User: The starting design is a 63-residue minibinder against a bacterial arsenical resistance operon repressor. How does it sit on the target?

Target sequence: MTPEDAEAAARVFRALGDPHRVRIVNLLANAPGPVCVCDLTPELGLSQPTVSFHLKKLVEAGLLRRERRGIWSYYWVDREALARLATIVGEGWDG

Starting binder: PSLREAFEKIKRYRESGNKDDIFEAFSIYDEVADGDFSEEEEELEEELLKELAEVVIEFFSKS

Predicted complex (target, then binder):
């Protein structure tokens, strides 16, 4: 495992040390596509600024991708981040 | 907290399926990751990183 891979993984693991962020990622992983912050907020029982803060932390960690469409931001799980973690685990031979 | 405590949280998650335990493993890792590790702890940390990666893949790859 390269130092770069370890650093990337550490950023992901540190971001998941919060129950709200774990729940956000779980919601996004189960969604059929990108999810608007407006739809996430009611599911979490938090204020929109609080949800936006957590989403920013997850994007900065490389777990989520973000796209602005007009006035709304949409989020989804970054599959490249999951693929990198799979390489660390050694599961890459089955994909 | 210590590296071994993070492993215990992962073990409990795998035995119980209780998702409440999993964020704690990541939280413990966050607290200890900035510290210096002995040679023995470096091997343990590497093993922990693999376990945490497996958890993330298992937990978040289903959609």
């Amino acid at each position: 495992m390269t130092p770069e891979d370890a650093e990337a993984a550490a950023r992901v693991f540190r971001a998941l040390g919060d129950p709200h962020r774990v729940r956000i990622v779980n919601l996004l992983a189960n969604a059929p596509g990108p999810v608007c912050v407006c739809d996430l907020t009611p599911e979490l029982g938090l204020s929109q600024p609080t949800v936006s803060f957590h989403l920013k932390k997850l994007v900065e960690a490389g777990l989520l991708r973000r796209e602005r469409r007009g006035i709304w931001s949409y989020y989804w799980v970054d599959r490249e981040a999951l693929a990198r973690l799979a390489t660390i685990v050694g599961e890459g031979w089955d994909g | 907290p210590s590296l071994r405590e993070a492993f215990e949280k992962i073990k409990r998650y795998r035995e119980s399926g209780n998702k409440d335990d999993i964020f704690e493993a990541f939280s413990i890792y966050d607290e200890v990751a900035d510290g210096d590790f002995s040679e023995e702890e470096e091997e343990l940390e590497e093993e922990l990183l693999k376990e945490l990666a497996e958890v993330v893949i298992e937990f978040f790859s289903k959609s």

Reply: It lies against the target with its second and third helices. Binder Phe26, Tyr29, Leu49, Leu52, Ala53 and Val56 surround target Phe13, while binder Ala53, Val56, Ile57 and Phe60 cover a hydrophobic stretch that includes target Val25, Leu82 and Leu85. At the polar edge, binder Asp34 forms a salt bridge with target Arg14. All structures and binding changes here are computed predictions, not measurements. Each variant is compared with the parent sequence, meaning the best design so far.

User: What does changing binder Phe26 to Ile do?

Reply: It is predicted to be very harmful. Phe26, in the second helix, rests against target Phe13 and Leu16, and with Ile the binder has no reliable placement. The shorter, branched side chain probably cannot fill the space the ring occupies.

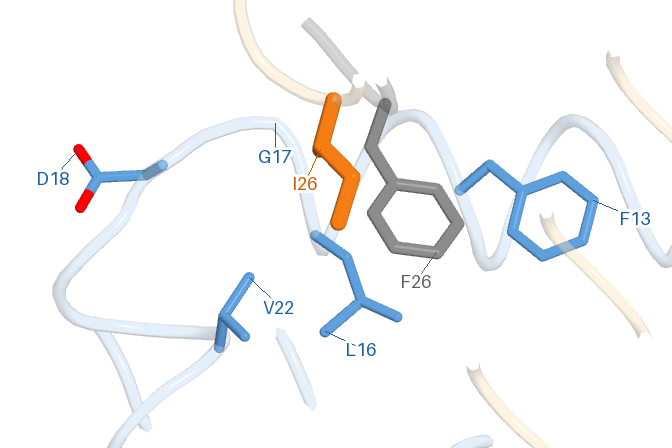
Binder Phe26 to Ile near target Phe13 and Leu16, with the old side chain gray, the new one orange and target residues blue. In every panel, a dashed line is a polar contact in that particular model; the text counts only contacts that most of the models share.

User: What about Glu46 to Leu with Lys62 to Asn?

Reply: This pair is predicted to be harmful. Both sit in the third helix, where Glu46 has no stable target contact and Lys62 only grazes target Ala29 and Asn30. The variant's placement is uncertain, and such sparse contacts do not explain the loss.

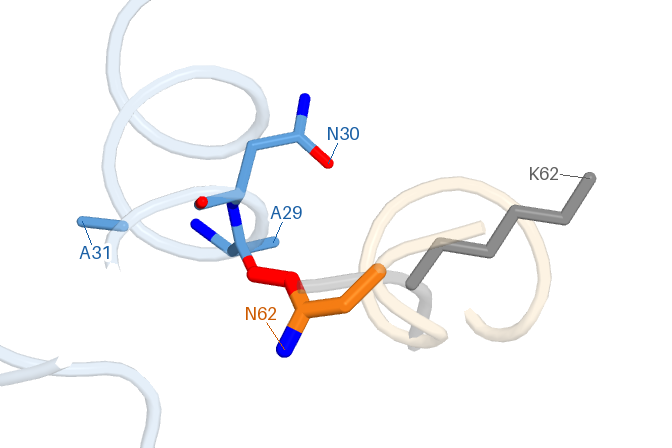
Binder Lys62 to Asn beside target Ala29, Asn30 and Ala31.

User: And Lys19 to His together with Phe26 to Ile?

Reply: The prediction is strongly harmful, with no dependable binding position. Lys19 only brushes target Asn26 in the parent sequence. Losing the Phe26 ring is enough to account for the result, and His19 evidently does not rescue it.

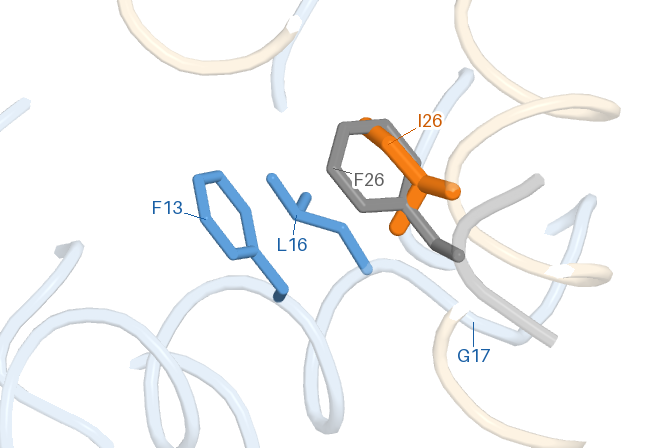
Binder Phe26 to Ile near target Phe13, Leu16 and Gly17.

User: How do Asp30 to Glu, Leu52 to Met and Phe60 to Leu fare together?

Reply: They are predicted to be harmful. Asp30 normally meets target Arg14, Leu52 meets target Phe13, and Phe60 meets target Val25 and Leu82. The new contacts are uncertain, and this variant cannot show which replacement is responsible.

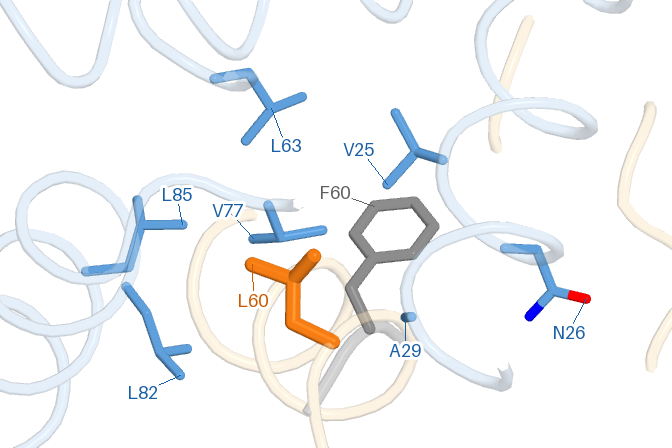
Binder Phe60 to Leu among target Val25, Asn26, Ala29 and Leu82.

User: What happens with Ala53 to Glu?

Reply: That is predicted to be very harmful. Ala53 tucks against target Phe13 and Leu85, whereas the Glu variant finds no convincing fit. A larger, charged group is probably costly to bury between those hydrophobic side chains.

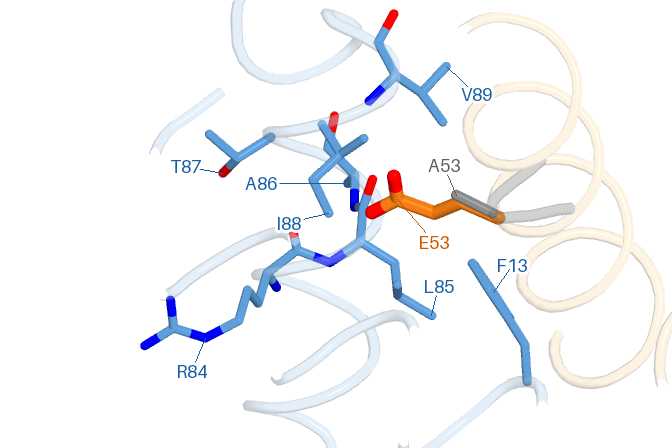
Binder Ala53 to Glu near target Phe13 and Leu85, with the variant laid onto the earlier design's pose.

User: How about Glu46 to Leu with Val56 to Ile?

Reply: A strongly harmful effect is predicted. Val56 lies against target Phe13 and Leu85, and the variant cannot be placed reliably. Ile may fit that spot poorly, though the accompanying replacement clouds the reading.

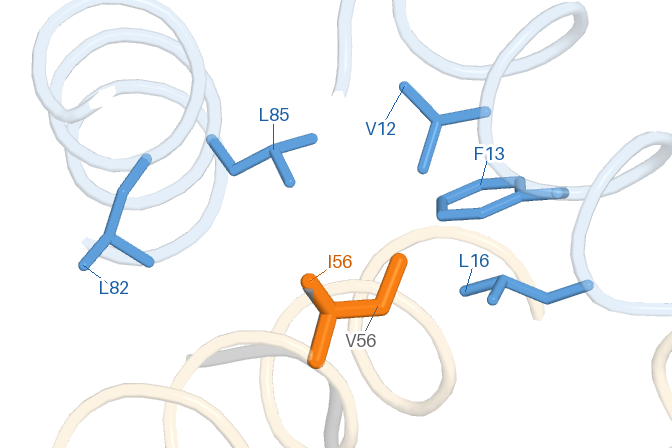
Binder Val56 to Ile near target Phe13, Leu16 and Leu85.

User: What does Asp30 to Glu do alone?

Reply: It is predicted to be harmful. Asp30 sits against target Arg14, and no trustworthy arrangement emerges with Glu. Since the charge is unchanged, side-chain length probably matters. This replacement could also account for the loss in the earlier triple variant.

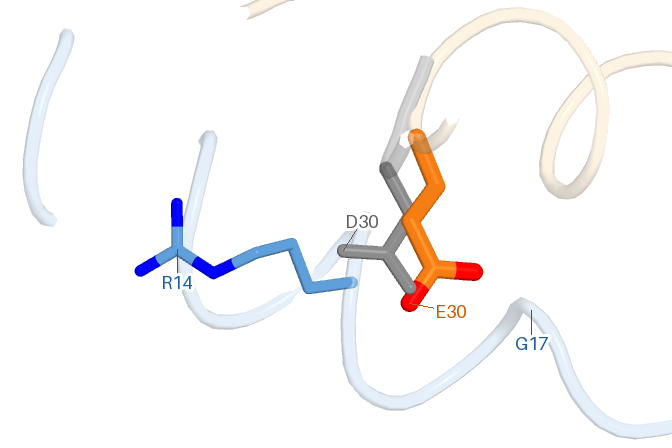
Binder Asp30 to Glu beside target Arg14 and Gly17.

User: And Glu46 to Leu alone?

Reply: This too is predicted to be harmful, and it leaves the placement in doubt. Glu46 has no lasting target contact, so contacts offer no explanation. By comparison, the earlier pairs suggest that Ile56 adds damage of its own, while Asn62 adds little.

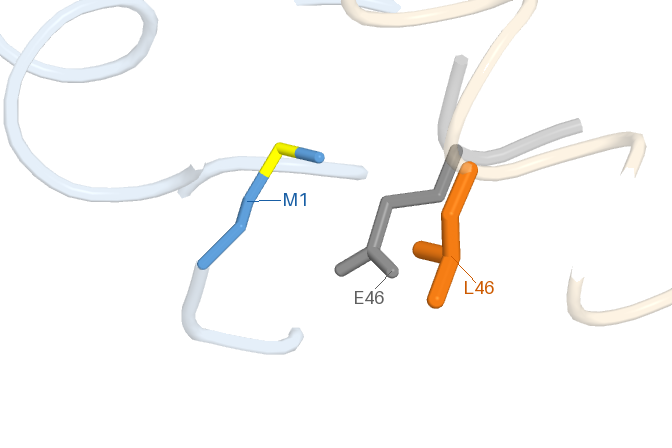
Binder Glu46 to Leu near target Met1.

User: What about Tyr29 to Phe with Glu46 to Ser?

Reply: The combination is predicted to be harmful. Tyr29 lies across target Ala10, Phe13 and Arg14, and Phe keeps its ring but lacks the hydroxyl, while Ser46 removes a charge. The new contacts are unclear, and the two effects cannot be separated.

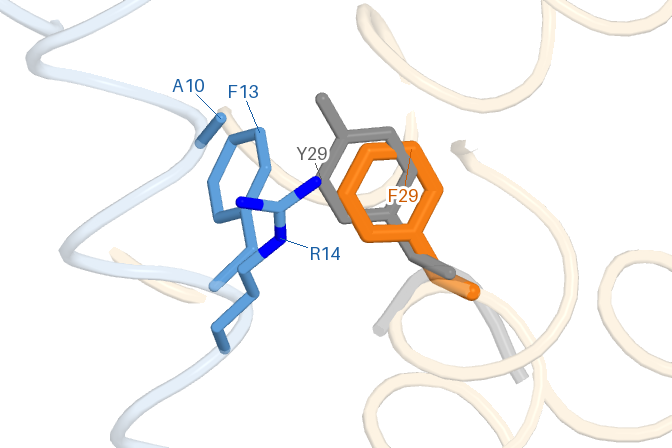
Binder Tyr29 to Phe beside target Ala10, Phe13 and Arg14.

User: How does Lys19 to Arg with Ala33 to Lys turn out?

Reply: It is predicted to be very harmful. Lys19 skims target Asn26 and Ala33 skims target Arg14, while the variant has no settled position. Lys33 might repel that arginine, although this pair does not isolate the effect.

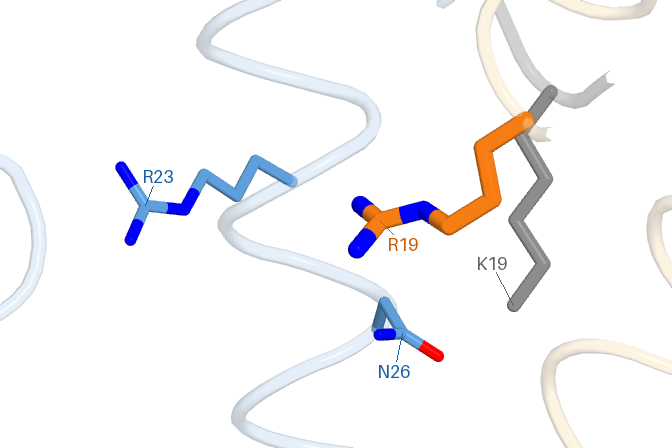
Binder Lys19 to Arg near target Arg23 and Asn26.

User: What does Ser63 to Asn do?

Reply: It is predicted to be harmless, leaving binding about the same. Ser63, at the binder's tip, touches target Ala29 and hydrogen bonds to its backbone. Asn holds no steady contact, while binder Phe23 picks up target Gly17. That hydrogen bond seems dispensable, but without a gain the starting design remains the parent sequence.

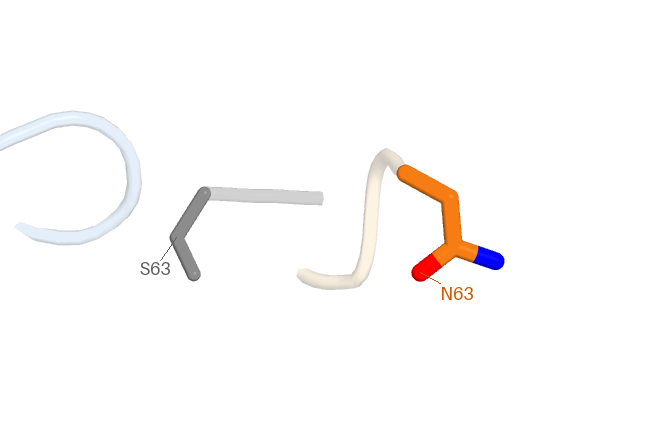
Binder Ser63 to Asn, with the old binder laid onto the new pose and no target residue close enough to draw.

User: And Phe23 to Trp, Phe26 to Val and Phe60 to Ile?

Reply: Together they are predicted to be very harmful. The original rings meet target Asp18 and Pro19, Phe13 and Leu16, and Val25 and Leu82, respectively. No reliable complex emerges. Val26 may fall short as Ile26 does, but any of the three could contribute.

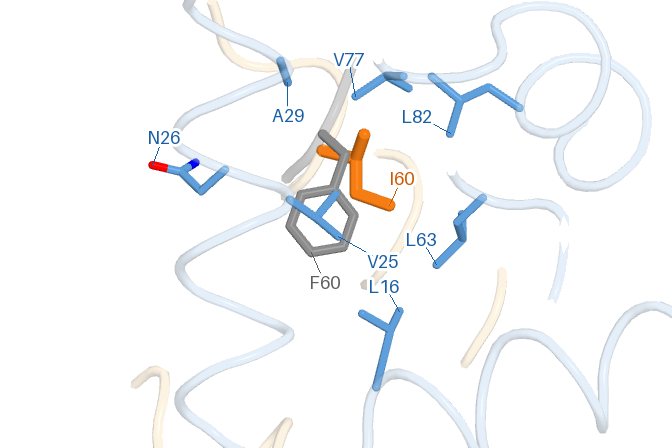
Binder Phe60 to Ile among target Val25, Ala29 and Leu82.

User: What about Asp21 to Tyr with Val56 to Phe?

Reply: This pair is predicted to be helpful, and both replacements enter the parent sequence. Phe56 keeps valine's contacts with target Phe13 and Leu85 and also reaches target Leu16, Val25, Leu63 and Leu82. Binder position 21 has no stable contact before or after, so better filling of the hydrophobic pocket is the likelier cause, though it is not isolated.

Elsewhere, binder Ala33, Glu46 and Leu49 gain contact with target Arg14, Met1 and Ala6, respectively. Binder Phe23 leaves target Asp18 and Pro19, and binder Ser27 eases away from target Gly17.

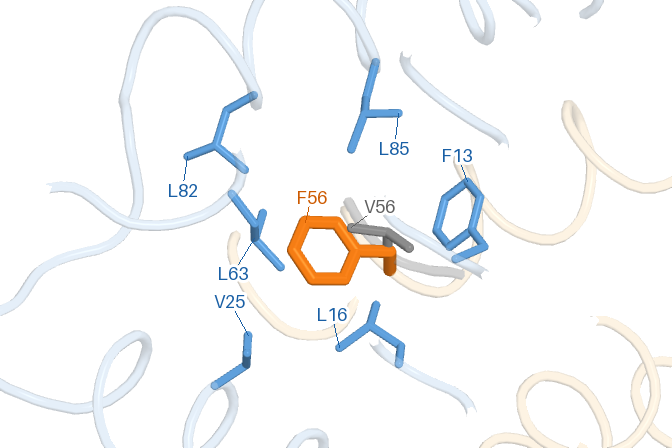
Binder Val56 to Phe among target Phe13, Leu16, Val25, Leu63, Leu82 and Leu85.

User: How do Glu46 to Arg, Leu49 to Arg and Phe59 to Leu fare?

Reply: The prediction is strongly harmful. In the parent sequence, Glu46 touches target Met1, Leu49 covers target Ala6, Ala9 and Ala10, and Phe59 grazes target Asn26. The variant cannot be positioned with confidence. Arg49 plausibly suits the nonpolar alanine patch poorly, but the other replacements may share the blame.

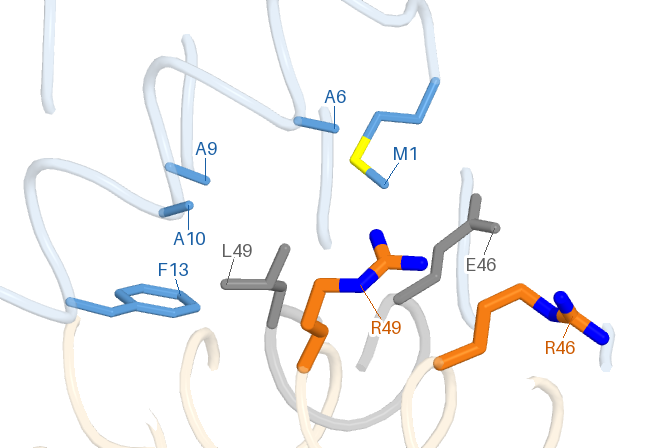
Binder Leu49 to Arg and Glu46 to Arg near target Met1, Ala6, Ala9 and Ala10.

User: What happens with Ser27 to Val and Ala53 to Trp?

Reply: They are predicted to be very harmful. Val27 presses on target Gly17, which Ser only brushes. Trp53 keeps target Phe13 and Leu85 and adds target Leu82, Ala86 and Val89, and binder Leu49 gains target Phe13. However, binder Glu46, Glu54 and Phe56 lose target Met1, Val89 and Leu85, respectively. The bulky Trp may wedge its neighbours away, so extra contacts at one position need not improve the whole fit.

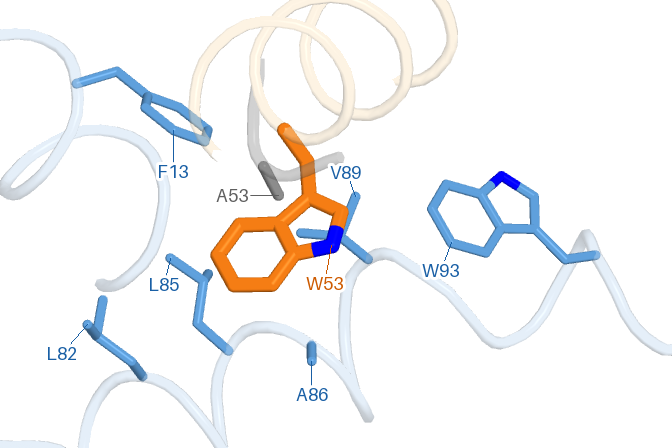
Binder Ala53 to Trp among target Phe13, Leu82, Leu85, Ala86 and Val89.

User: What does Phe60 to Leu do alone?

Reply: It is predicted to be very helpful and is carried forward. In this parent sequence Phe60 rests on target Ala29, whereas Leu settles against target Val25, Asn26 and Leu82. Binder Ala53 gains target Ile88, binder Phe59 gains target Val22, and binder Ser63 hydrogen bonds to target Asn26, although binder Phe56 gives up target Leu63 and Leu82.

With a large ring at binder position 56, a smaller neighbour probably fits better. The earlier harmful variant containing Leu60 lacks that ring and also carries Glu30.

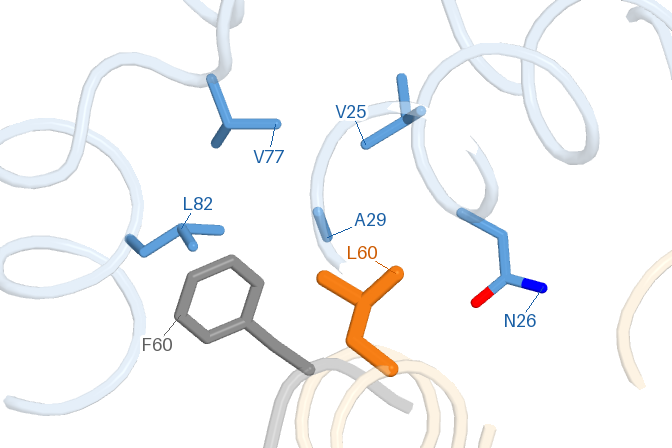
Binder Phe60 to Leu beside target Val25, Asn26, Ala29 and Leu82.

User: And Tyr29 to Phe alone?

Reply: It is predicted to be harmful, so Tyr stays. Both rings contact target Ala10, Phe13 and Arg14. Binder Leu49 gains target Met1, while binder Asp30 and Ala53 lose target Gly17 and Ile88, respectively. The hydroxyl appears to matter, though the local contacts do not show why.

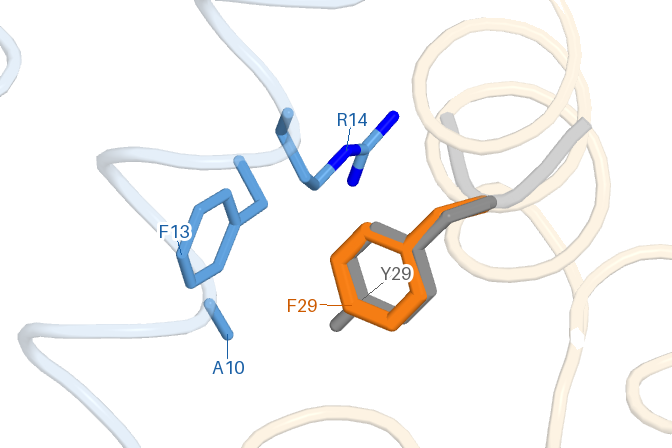
Binder Tyr29 to Phe against target Ala10, Phe13 and Arg14.

User: What about Lys50 to Arg, Leu52 to Met and Ile57 to Leu?

Reply: The trio is predicted to be helpful, and all three are kept. Arg50 retains target Met1, reaches target Ile88 and hydrogen bonds to its backbone. Met52 meets target Phe13 as Leu does. Leu57 adds target Leu82 to its contacts with target Leu85 and Ala86, and binder Phe23 regains target Pro19. The added hydrogen bond and packing may explain the gain, but no single replacement can take the credit.

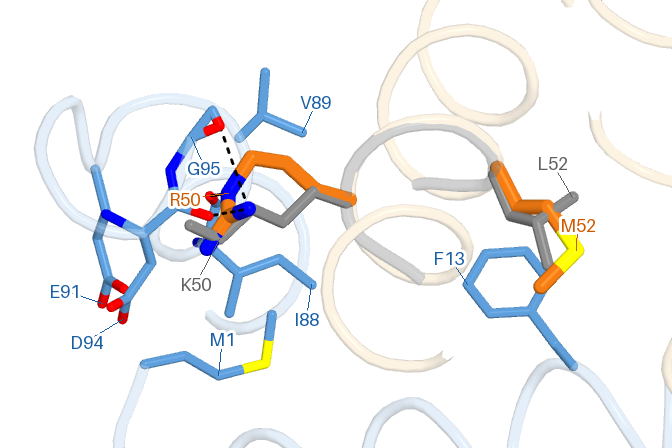
Binder Lys50 to Arg and Leu52 to Met near target Met1, Phe13 and Ile88.

User: Which design is best overall, and what does this target want from a binder?

Reply: The best carries Asp21 to Tyr, Lys50 to Arg, Leu52 to Met, Val56 to Phe, Ile57 to Leu and Phe60 to Leu. It is predicted to bind far better than the start, with a confidently modelled interface.

Final binder: PSLREAFEKIKRYRESGNKDYIFEAFSIYDEVADGDFSEEEEELEEELLREMAEVFLEFLSKS

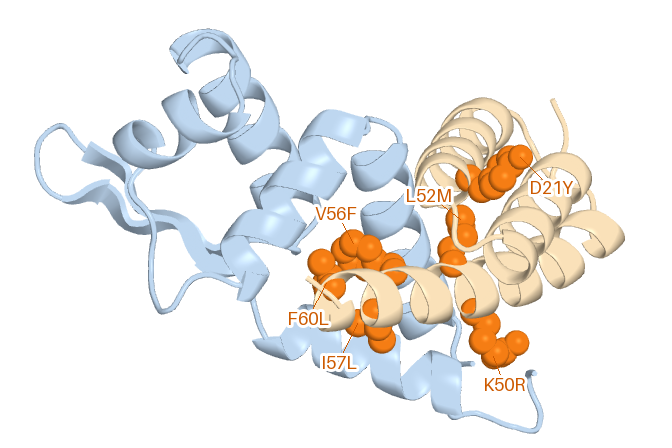
The whole final complex, with the target pale blue, the binder pale orange and side chains that differ from the start as orange spheres.

The predictions favor a closely fitted hydrophobic face over target Phe13, Leu16, Val25, Leu82 and Leu85. On the binder, that means aromatic Phe26 and Phe56, a small Ala53, and Leu at 60 when Phe occupies 56. Met52 and Leu57 fit alongside, and Leu49 covers the target's alanine patch. At the rim, they favor binder Tyr29 with its hydroxyl and the short acids Asp30 and Asp34, which both form salt bridges with target Arg14 in the final design, while binder Arg50 reaches the backbone of target Ile88.

They argue against Ile at binder position 26, Phe at 29, Glu at 30 or 53, and Leu at 46. Less certainly, because the evidence comes from combined replacements, they also disfavor Val at 26, a bulky ring at 53, Ile at 56, and positive charge at 33 or 49.